Q: The target is a bacterial cytoplasmic protein: MIVGVARAELSLPGARGLKDKRRLVKSLVERAQHRFRVSAAEIDHHDTWRRAAVGFACVSTSTRHAHEILSEIAGFVERQDEIVLMDFQVEIR

The starting binder is an antibody Fv, numbered sequentially along each chain: VH: QVQLQQSGPEVVKPGASVKMSCKASGYNFTISIMHWVRQKPGQGLDWIGYIKASSGKTDYDEKFKGKATLTSDTSTSTAYMELSSLRSEDTAVYYCARNKYPDPRVNFLDYWGQGTLVTVSS VL: DIVMTQSPDSLAVSLGERVTMNCKSSQSVAYGDDGSYLLAWYQQKPGQSPKLLIYWADDLASGVPDRFSGSGSGTDFTLTISSVQAEDVAVYYCQQSAGTVTFGGGTKLEIK

Predicted complex (target, then binder):
Amino acid sequence: MIVGVARAELSLPGARGLKDKRRLVKSLVERAQHRFRVSAAEIDHHDTWRRAAVGFACVSTSTRHAHEILSEIAGFVERQDEIVLMDFQVEIR
Amino acid sequence: QVQLQQSGPEVVKPGASVKMSCKASGYNFTISIMHWVRQKPGQGLDWIGYIKASSGKTDYDEKFKGKATLTSDTSTSTAYMELSSLRSEDTAVYYCARNKYPDPRVNFLDYWGQGTLVTVSS
Amino acid sequence: DIVMTQSPDSLAVSLGERVTMNCKSSQSVAYGDDGSYLLAWYQQKPGQSPKLLIYWADDLASGVPDRFSGSGSGTDFTLTISSVQAEDVAVYYCQQSAGTVTFGGGTKLEIK
């Protein structure tokens, strides 16, 4: 069993308050879950409206497939409006 | 469209240093990893090292430690390599190449710059 | 360091021939135990930069013709060109990233 995990560090320069940030992050999380069938959640910076960290996790039987899924997620996050992807860290296990 | 545009050729004397650039476009440079590879005339490929743009974290092949220094500027999407104490055997083409993945433990170089020729002559 | 040994050093073949070239690593390049191998093949045509052909030992990179294929496991890997074309004149390099990154010495392909 292979578990691929990623941590995306996000900037939300247009967020107008904590509720607005949480709406943007929730939307991202839900769309990623739907598109990639992965686990996702906001995992850090909960008290800051201009920052978020989102974690992703996938289960696979293939290390290469786990890397491909996480790479596609990074591309997906990069293409989202109102969110700037500042860092993306990957770990397999 | 991913592109890596490298700085022009350099002719330098032994003992000099050179700093070359690799400007990236068409992708998120900040989260990415850039590798540098040397190819001496008529020879194969030697991995030099990488830099993760977001953190500035680097790793080098042992024979290039103290010889090469990798830096980057995320605001201009540009990676740099400085080579110091150049000798005639450092005459080569130097490539930058993008890592396919943002994980430095899985290195496949999917886009390459055109190369920078460094000629060291006395 | 993981040493990558390619063979042969060079070959000359006729158009349309099937070509096989080999790459051997001094230790395993497996990533985990699920059949994933940190092994790539690159093509470098005369006067050009290298181009990624194959990654994960047998995955074809985008835009690469399907006459190219990769195979192998553990320490022994093969690049195959099913029907050589004139534009395939190049040096082919294998590369591992299970340790640091190292390349093989290359196999030069020429057309008779």

All structures and binding changes here are a model's predictions, not measurements.

In the first round, can the heavy Y101F + light S36R variant out-bind the starting design?

A: No, it is predicted to fall far short. Heavy Y101 originally lies against target H67, E68 and S71 and hydrogen-bonds to E68, while light S36 grazes target S62, T63 and R64. The variant cannot be placed reliably, so losing the tyrosine hydroxyl and putting a positive charge beside R64 are only possible causes.

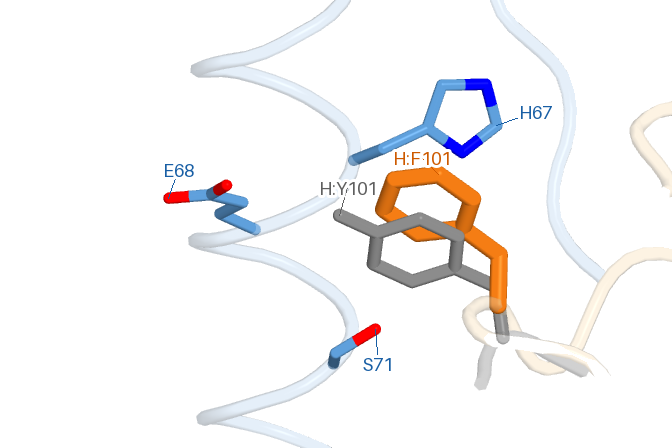
Heavy Y101F is shown with the old side chain in gray, the new one in orange, and target H67, E68 and S71 in blue. Throughout, dashed lines are the polar contacts of just the one model drawn; the text goes by what most predictions agree on, which may be fewer bonds.

Q: Would swapping the starting design for heavy T30H + Y101R + P102F improve our hit?

A: No, the prediction is a lateral change, so the start stays. Heavy H30 hydrogen-bonds to the target's M86 backbone, and heavy F102 reaches target A74 as well as F88. But heavy R101 only brushes the helix that tyrosine rests on, so gains and losses may cancel.

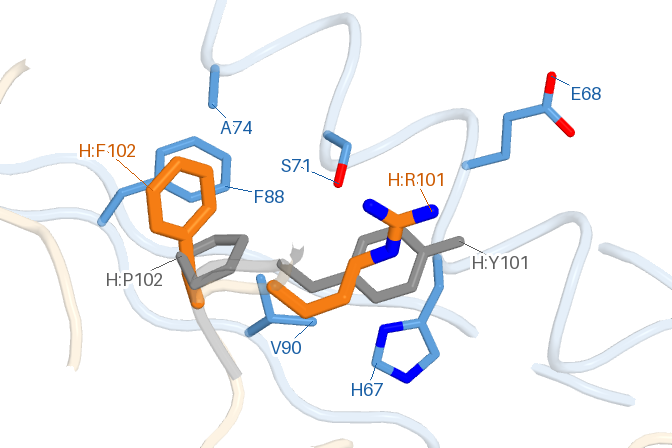
Heavy Y101R + P102F is shown with target H67, E68, S71, A74 and F88.

Q: Is heavy T30A + light S36E predicted to be an improvement on the start?

A: Yes, an improvement, and it becomes the best design so far. Light E36 lies against target R64 and forms a salt bridge that serine cannot make. Heavy A30, like the threonine, hardly reaches target M86. The new charge pair is the likelier cause, though the mutations come together.

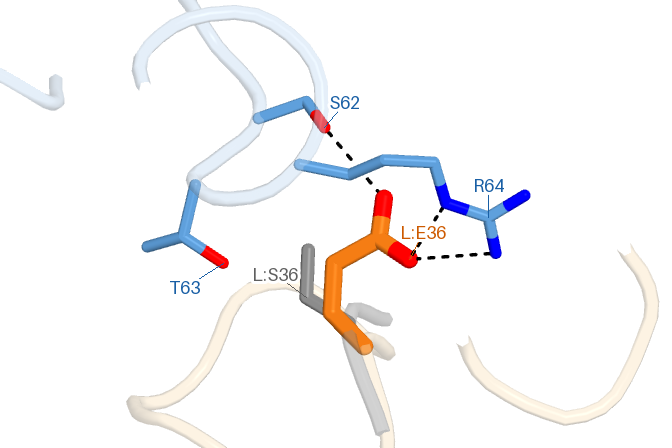
Light S36E is shown with target S62, T63 and R64.

Q: Does light Y31R + D58E turn that design into a better or a worse binder?

A: A worse binder, as modelled. Light R31 keeps tyrosine's contact with target T63 but lacks its hydrogen bond to H67. Light E58 preserves the salt bridge to target R64, while light W56 loses its backbone hydrogen bond to that arginine. Either lost bond could contribute.

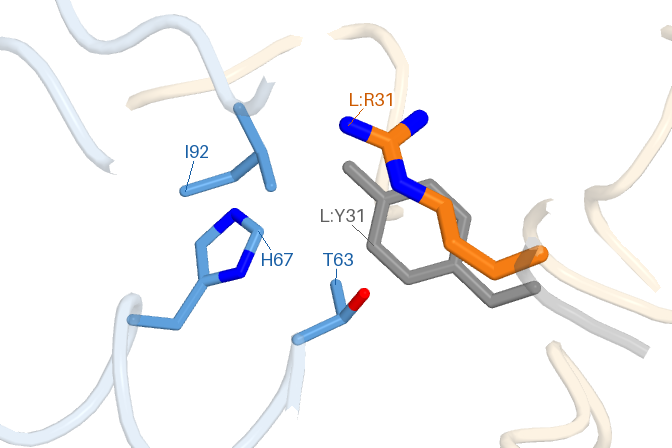
Light Y31R is shown with target T63, H67 and I92.

Q: Is heavy K52T + heavy S55N + light Y31T expected to increase affinity?

A: Yes, an increase is expected, and all three are carried forward. Light T31 still touches target T63, without the bond to H67, and light W56 now reaches T63 too, perhaps because threonine leaves room. Heavy T52 gives up lysine's bonds to target D87 and F88, and heavy position 55 makes no lasting contact either way. The contacts do not readily explain the gain.

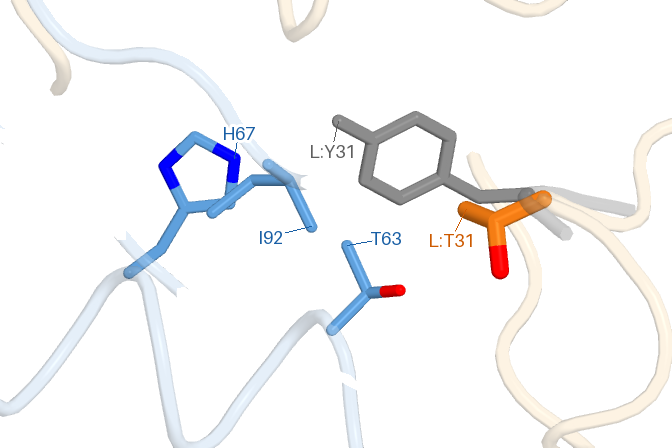
Light Y31T is shown with target T63, H67 and I92.

Q: How's binding affected by heavy N28T + light D59S?

A: Hardly at all in the prediction, so neither is kept. Heavy T28 retains the hydrogen bond to target E78 but drops the one to the L85 backbone. Light S59 trades a salt bridge with target R64 for a hydrogen bond. It also removes a negative charge near target E68, which may compensate.

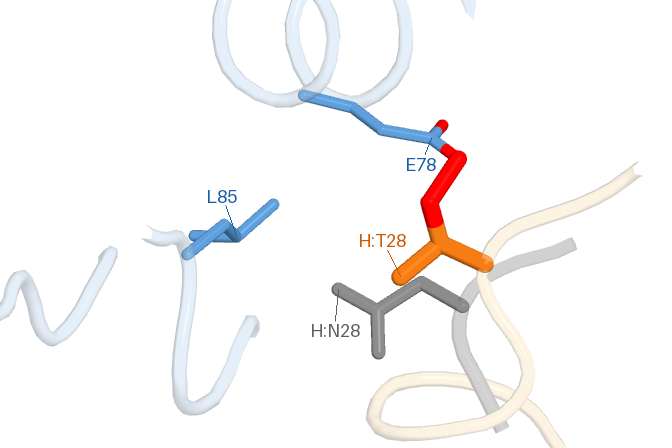
Heavy N28T is shown with target E78 and L85.

Q: Can heavy Y101I + light T31L out-bind the best design so far?

A: No, it falls far short in the prediction, with no dependable placement on the target. Isoleucine lacks the ring and hydroxyl that heavy Y101 offers target H67, E68 and S71, and leucine adds bulk where light T31 meets target T63. Either could be responsible.

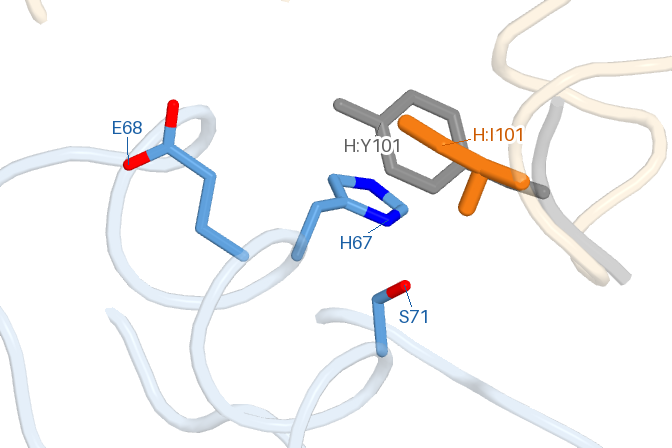
Heavy Y101I is shown with target H67, E68 and S71.

Q: Would switching to heavy R105Y + light D34L improve our hit?

A: No, a large setback is predicted. Beforehand, heavy R105 hydrogen-bonds to the target's V90 backbone, and light D34 to both the backbone and side chain of target T63. Leucine's side chain cannot form such bonds, but the modelled complex is too uncertain to show what actually gives way.

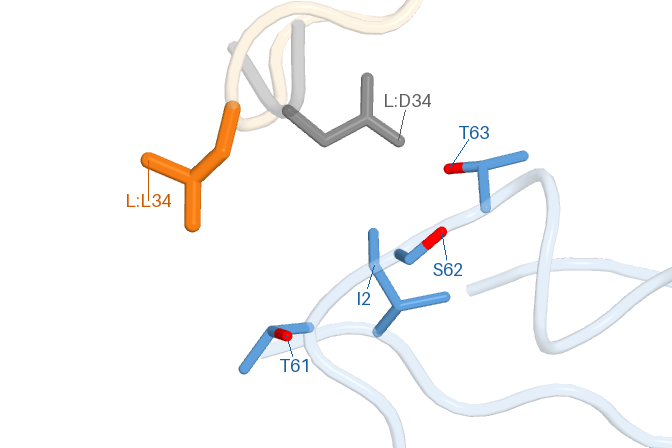
Light D34L is shown with target I2, T61, S62 and T63.

Q: Is heavy S54N + Y101N predicted to improve on the best design so far?

A: No, it is a step backward. Heavy N54 keeps a hydrogen bond to target D87 and adds one to the M86 backbone. Heavy N101 still bonds to target E68 but loses tyrosine's close fit along H67, E68 and S71. This suggests that the hydrogen bond alone does not replace the ring.

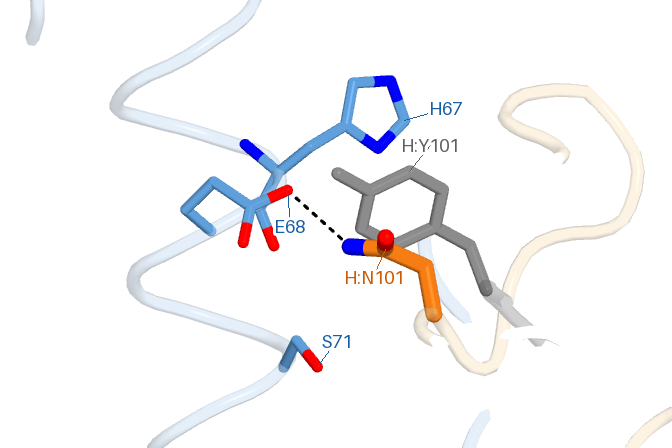
Heavy Y101N is shown with target H67, E68 and S71.

Q: Does heavy R105F + light Y55F make a better or a worse binder?

A: A much worse one, as computed. Heavy F105 loses arginine's hydrogen bond to the target's V90 backbone and finds no stable contact instead. Light position 55, in the framework, only skims target E68 with either ring. So small a change in contacts does not fully explain the drop.

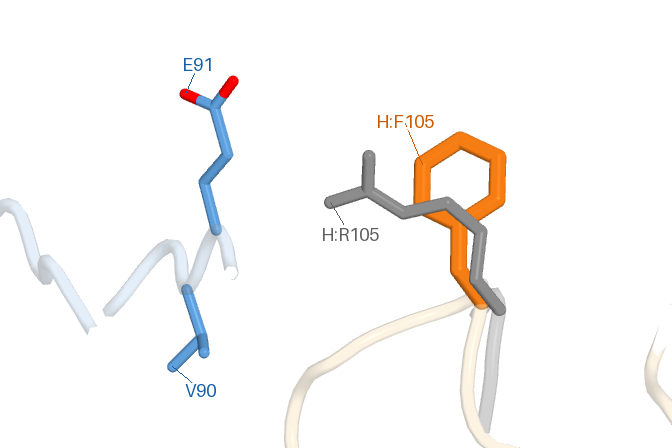
Heavy R105F is shown with target V90 and E91.

Q: Is heavy S54R + light T31S + light Y55D expected to increase affinity?

A: No, a decrease is expected. Heavy R54 lies against target M86 and D87 and bonds to the M86 backbone, but loses serine's hydrogen bond to D87. Light S31 still touches target T63. Light D55 makes no lasting contact, though its charge may be unwelcome near target E68. No single cause stands out.

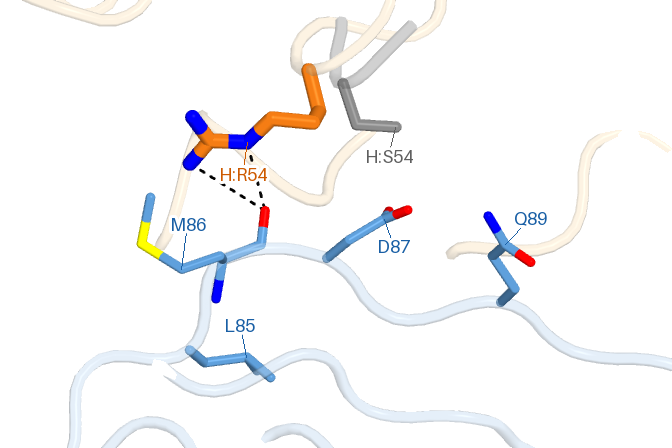
Heavy S54R is shown with target L85, M86, D87 and Q89.

Q: How's binding affected by heavy D103S + light V101P?

A: Positively, in the prediction, making this the best design so far. Heavy S103 keeps aspartate's contact with target V90 but not H67, and heavy R105 loses its bond to the V90 backbone. Light position 101 has no persistent target contact before or after. A small neutral residue may suit the nonpolar V90, or proline may shape its loop, but no new contact explains the gain.

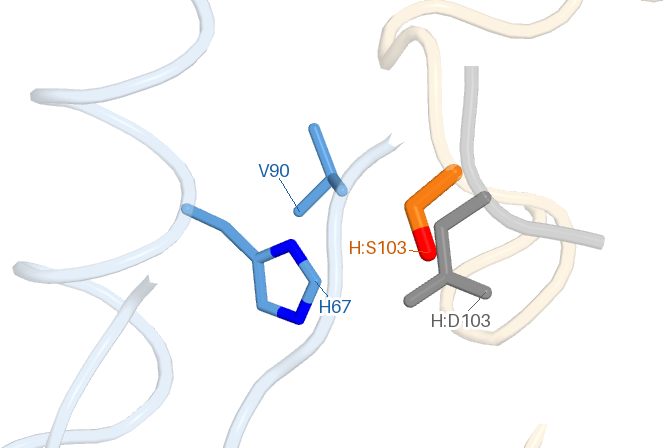
Heavy D103S is shown with target H67 and V90.

Q: Can heavy N28F + light T31S + light E36Q out-bind that design?

A: No, it is predicted to fall short. Heavy F28 touches target E78 and L85 without asparagine's hydrogen bonds. Light Q36 reduces the salt bridge with target R64 to a hydrogen bond and loses the bond to S62, while light S31 still meets target T63. The lost polar interactions are plausible causes.

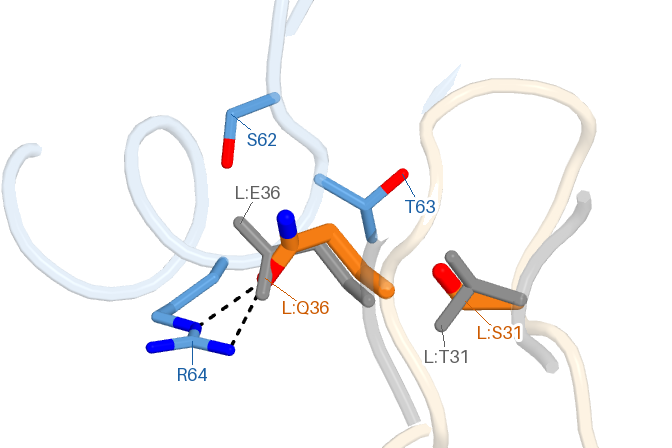
Light E36Q + T31S is shown with target S62, T63 and R64.

Q: Would swapping the best design so far for heavy A30L + S54R + K100R improve our hit?

A: No, a setback is predicted. Heavy L30 makes fuller contact with target M86, heavy R54 replaces a hydrogen bond to target D87 with a salt bridge, and heavy R100 pairs with target E68, which lysine only grazes. These apparent gains leave the result unexplained.

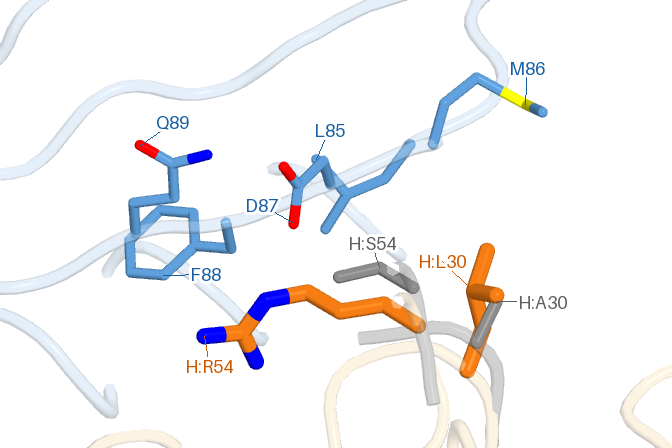
Heavy S54R + A30L is shown with target M86, D87 and their neighbours.

Q: Is light E36W + W56D predicted to be an improvement?

A: No, a large step backward, with no trustworthy bound arrangement. The mutations remove light E36's charge beside target R64 and the light W56 ring that covers target T63, R64 and H67. The acid and the ring apparently cannot trade places.

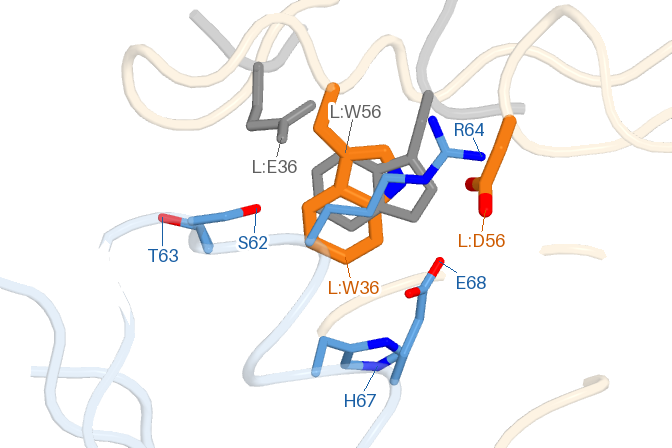
Light E36W + W56D is shown with target S62, T63, R64 and H67.

Q: Does heavy S103D + light T31Y give a better or a worse binder?

A: A far worse binder is predicted. Both mutations restore starting residues. Heavy D103 touches target H67 instead of V90, light Y31 regains its hydrogen bond to H67, and heavy R105 bonds to the V90 backbone again, while light W56 loses contact with target T63. At least one of the two smaller residues therefore seems to matter, despite the recovered bonds.

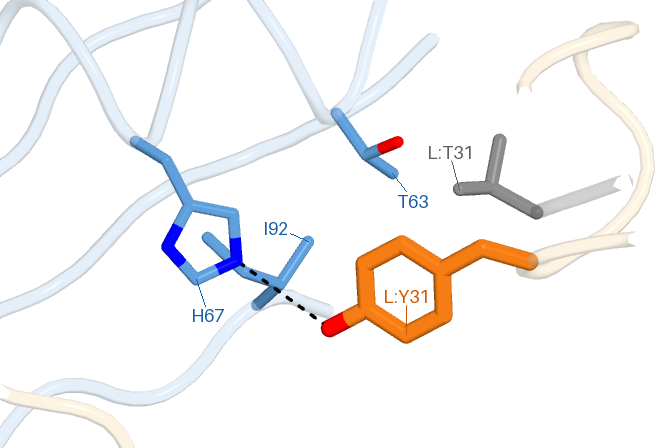
Light T31Y is shown with target T63, H67 and I92.

Q: Which design is best overall?

A: The one from round twelve, carrying heavy T30A + K52T + S55N + D103S and light Y31T + S36E + V101P. It is predicted to bind far better than the start, with a confidently modelled interface.

Its sequence is: VH: QVQLQQSGPEVVKPGASVKMSCKASGYNFAISIMHWVRQKPGQGLDWIGYITASNGKTDYDEKFKGKATLTSDTSTSTAYMELSSLRSEDTAVYYCARNKYPSPRVNFLDYWGQGTLVTVSS VL: DIVMTQSPDSLAVSLGERVTMNCKSSQSVATGDDGEYLLAWYQQKPGQSPKLLIYWADDLASGVPDRFSGSGSGTDFTLTISSVQAEDVAVYYCQQSAGTPTFGGGTKLEIK

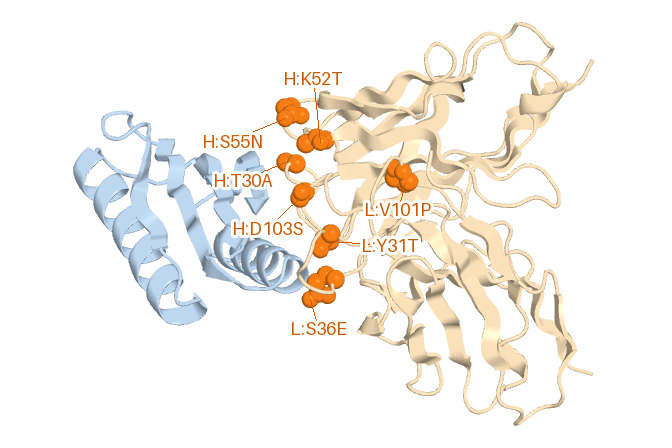
The final complex is shown with the target in pale blue, the binder in pale orange, and side chains that differ from the start as orange spheres.

Q: What does this target want from a binder?

A: The predictions favor acidic side chains around target R64, from light E36, D58 and D59, although serine at light 59 is tolerated in one combination. They favor aromatic rings along the same helix, from light W56 and heavy Y101, with heavy V106 against target H67. Short polar residues supply hydrogen bonds: light D34 to target T63, heavy N28 to target E78 and L85, and heavy S54 to target D87. Nonpolar heavy I31 and P102 cover target F88, and small neutral residues are preferred at light 31 and heavy 103, beside target T63 and V90.

The predictions disfavor variants with arginine at heavy 54, aromatics at heavy 105, bulk at light 31, or the loss of light D34, E36 or W56. Replacing heavy Y101 breaks even only as arginine alongside heavy T30H + P102F. Because every round combines mutations, these individual preferences are inferences, and extra contacts alone do not ensure better predicted binding.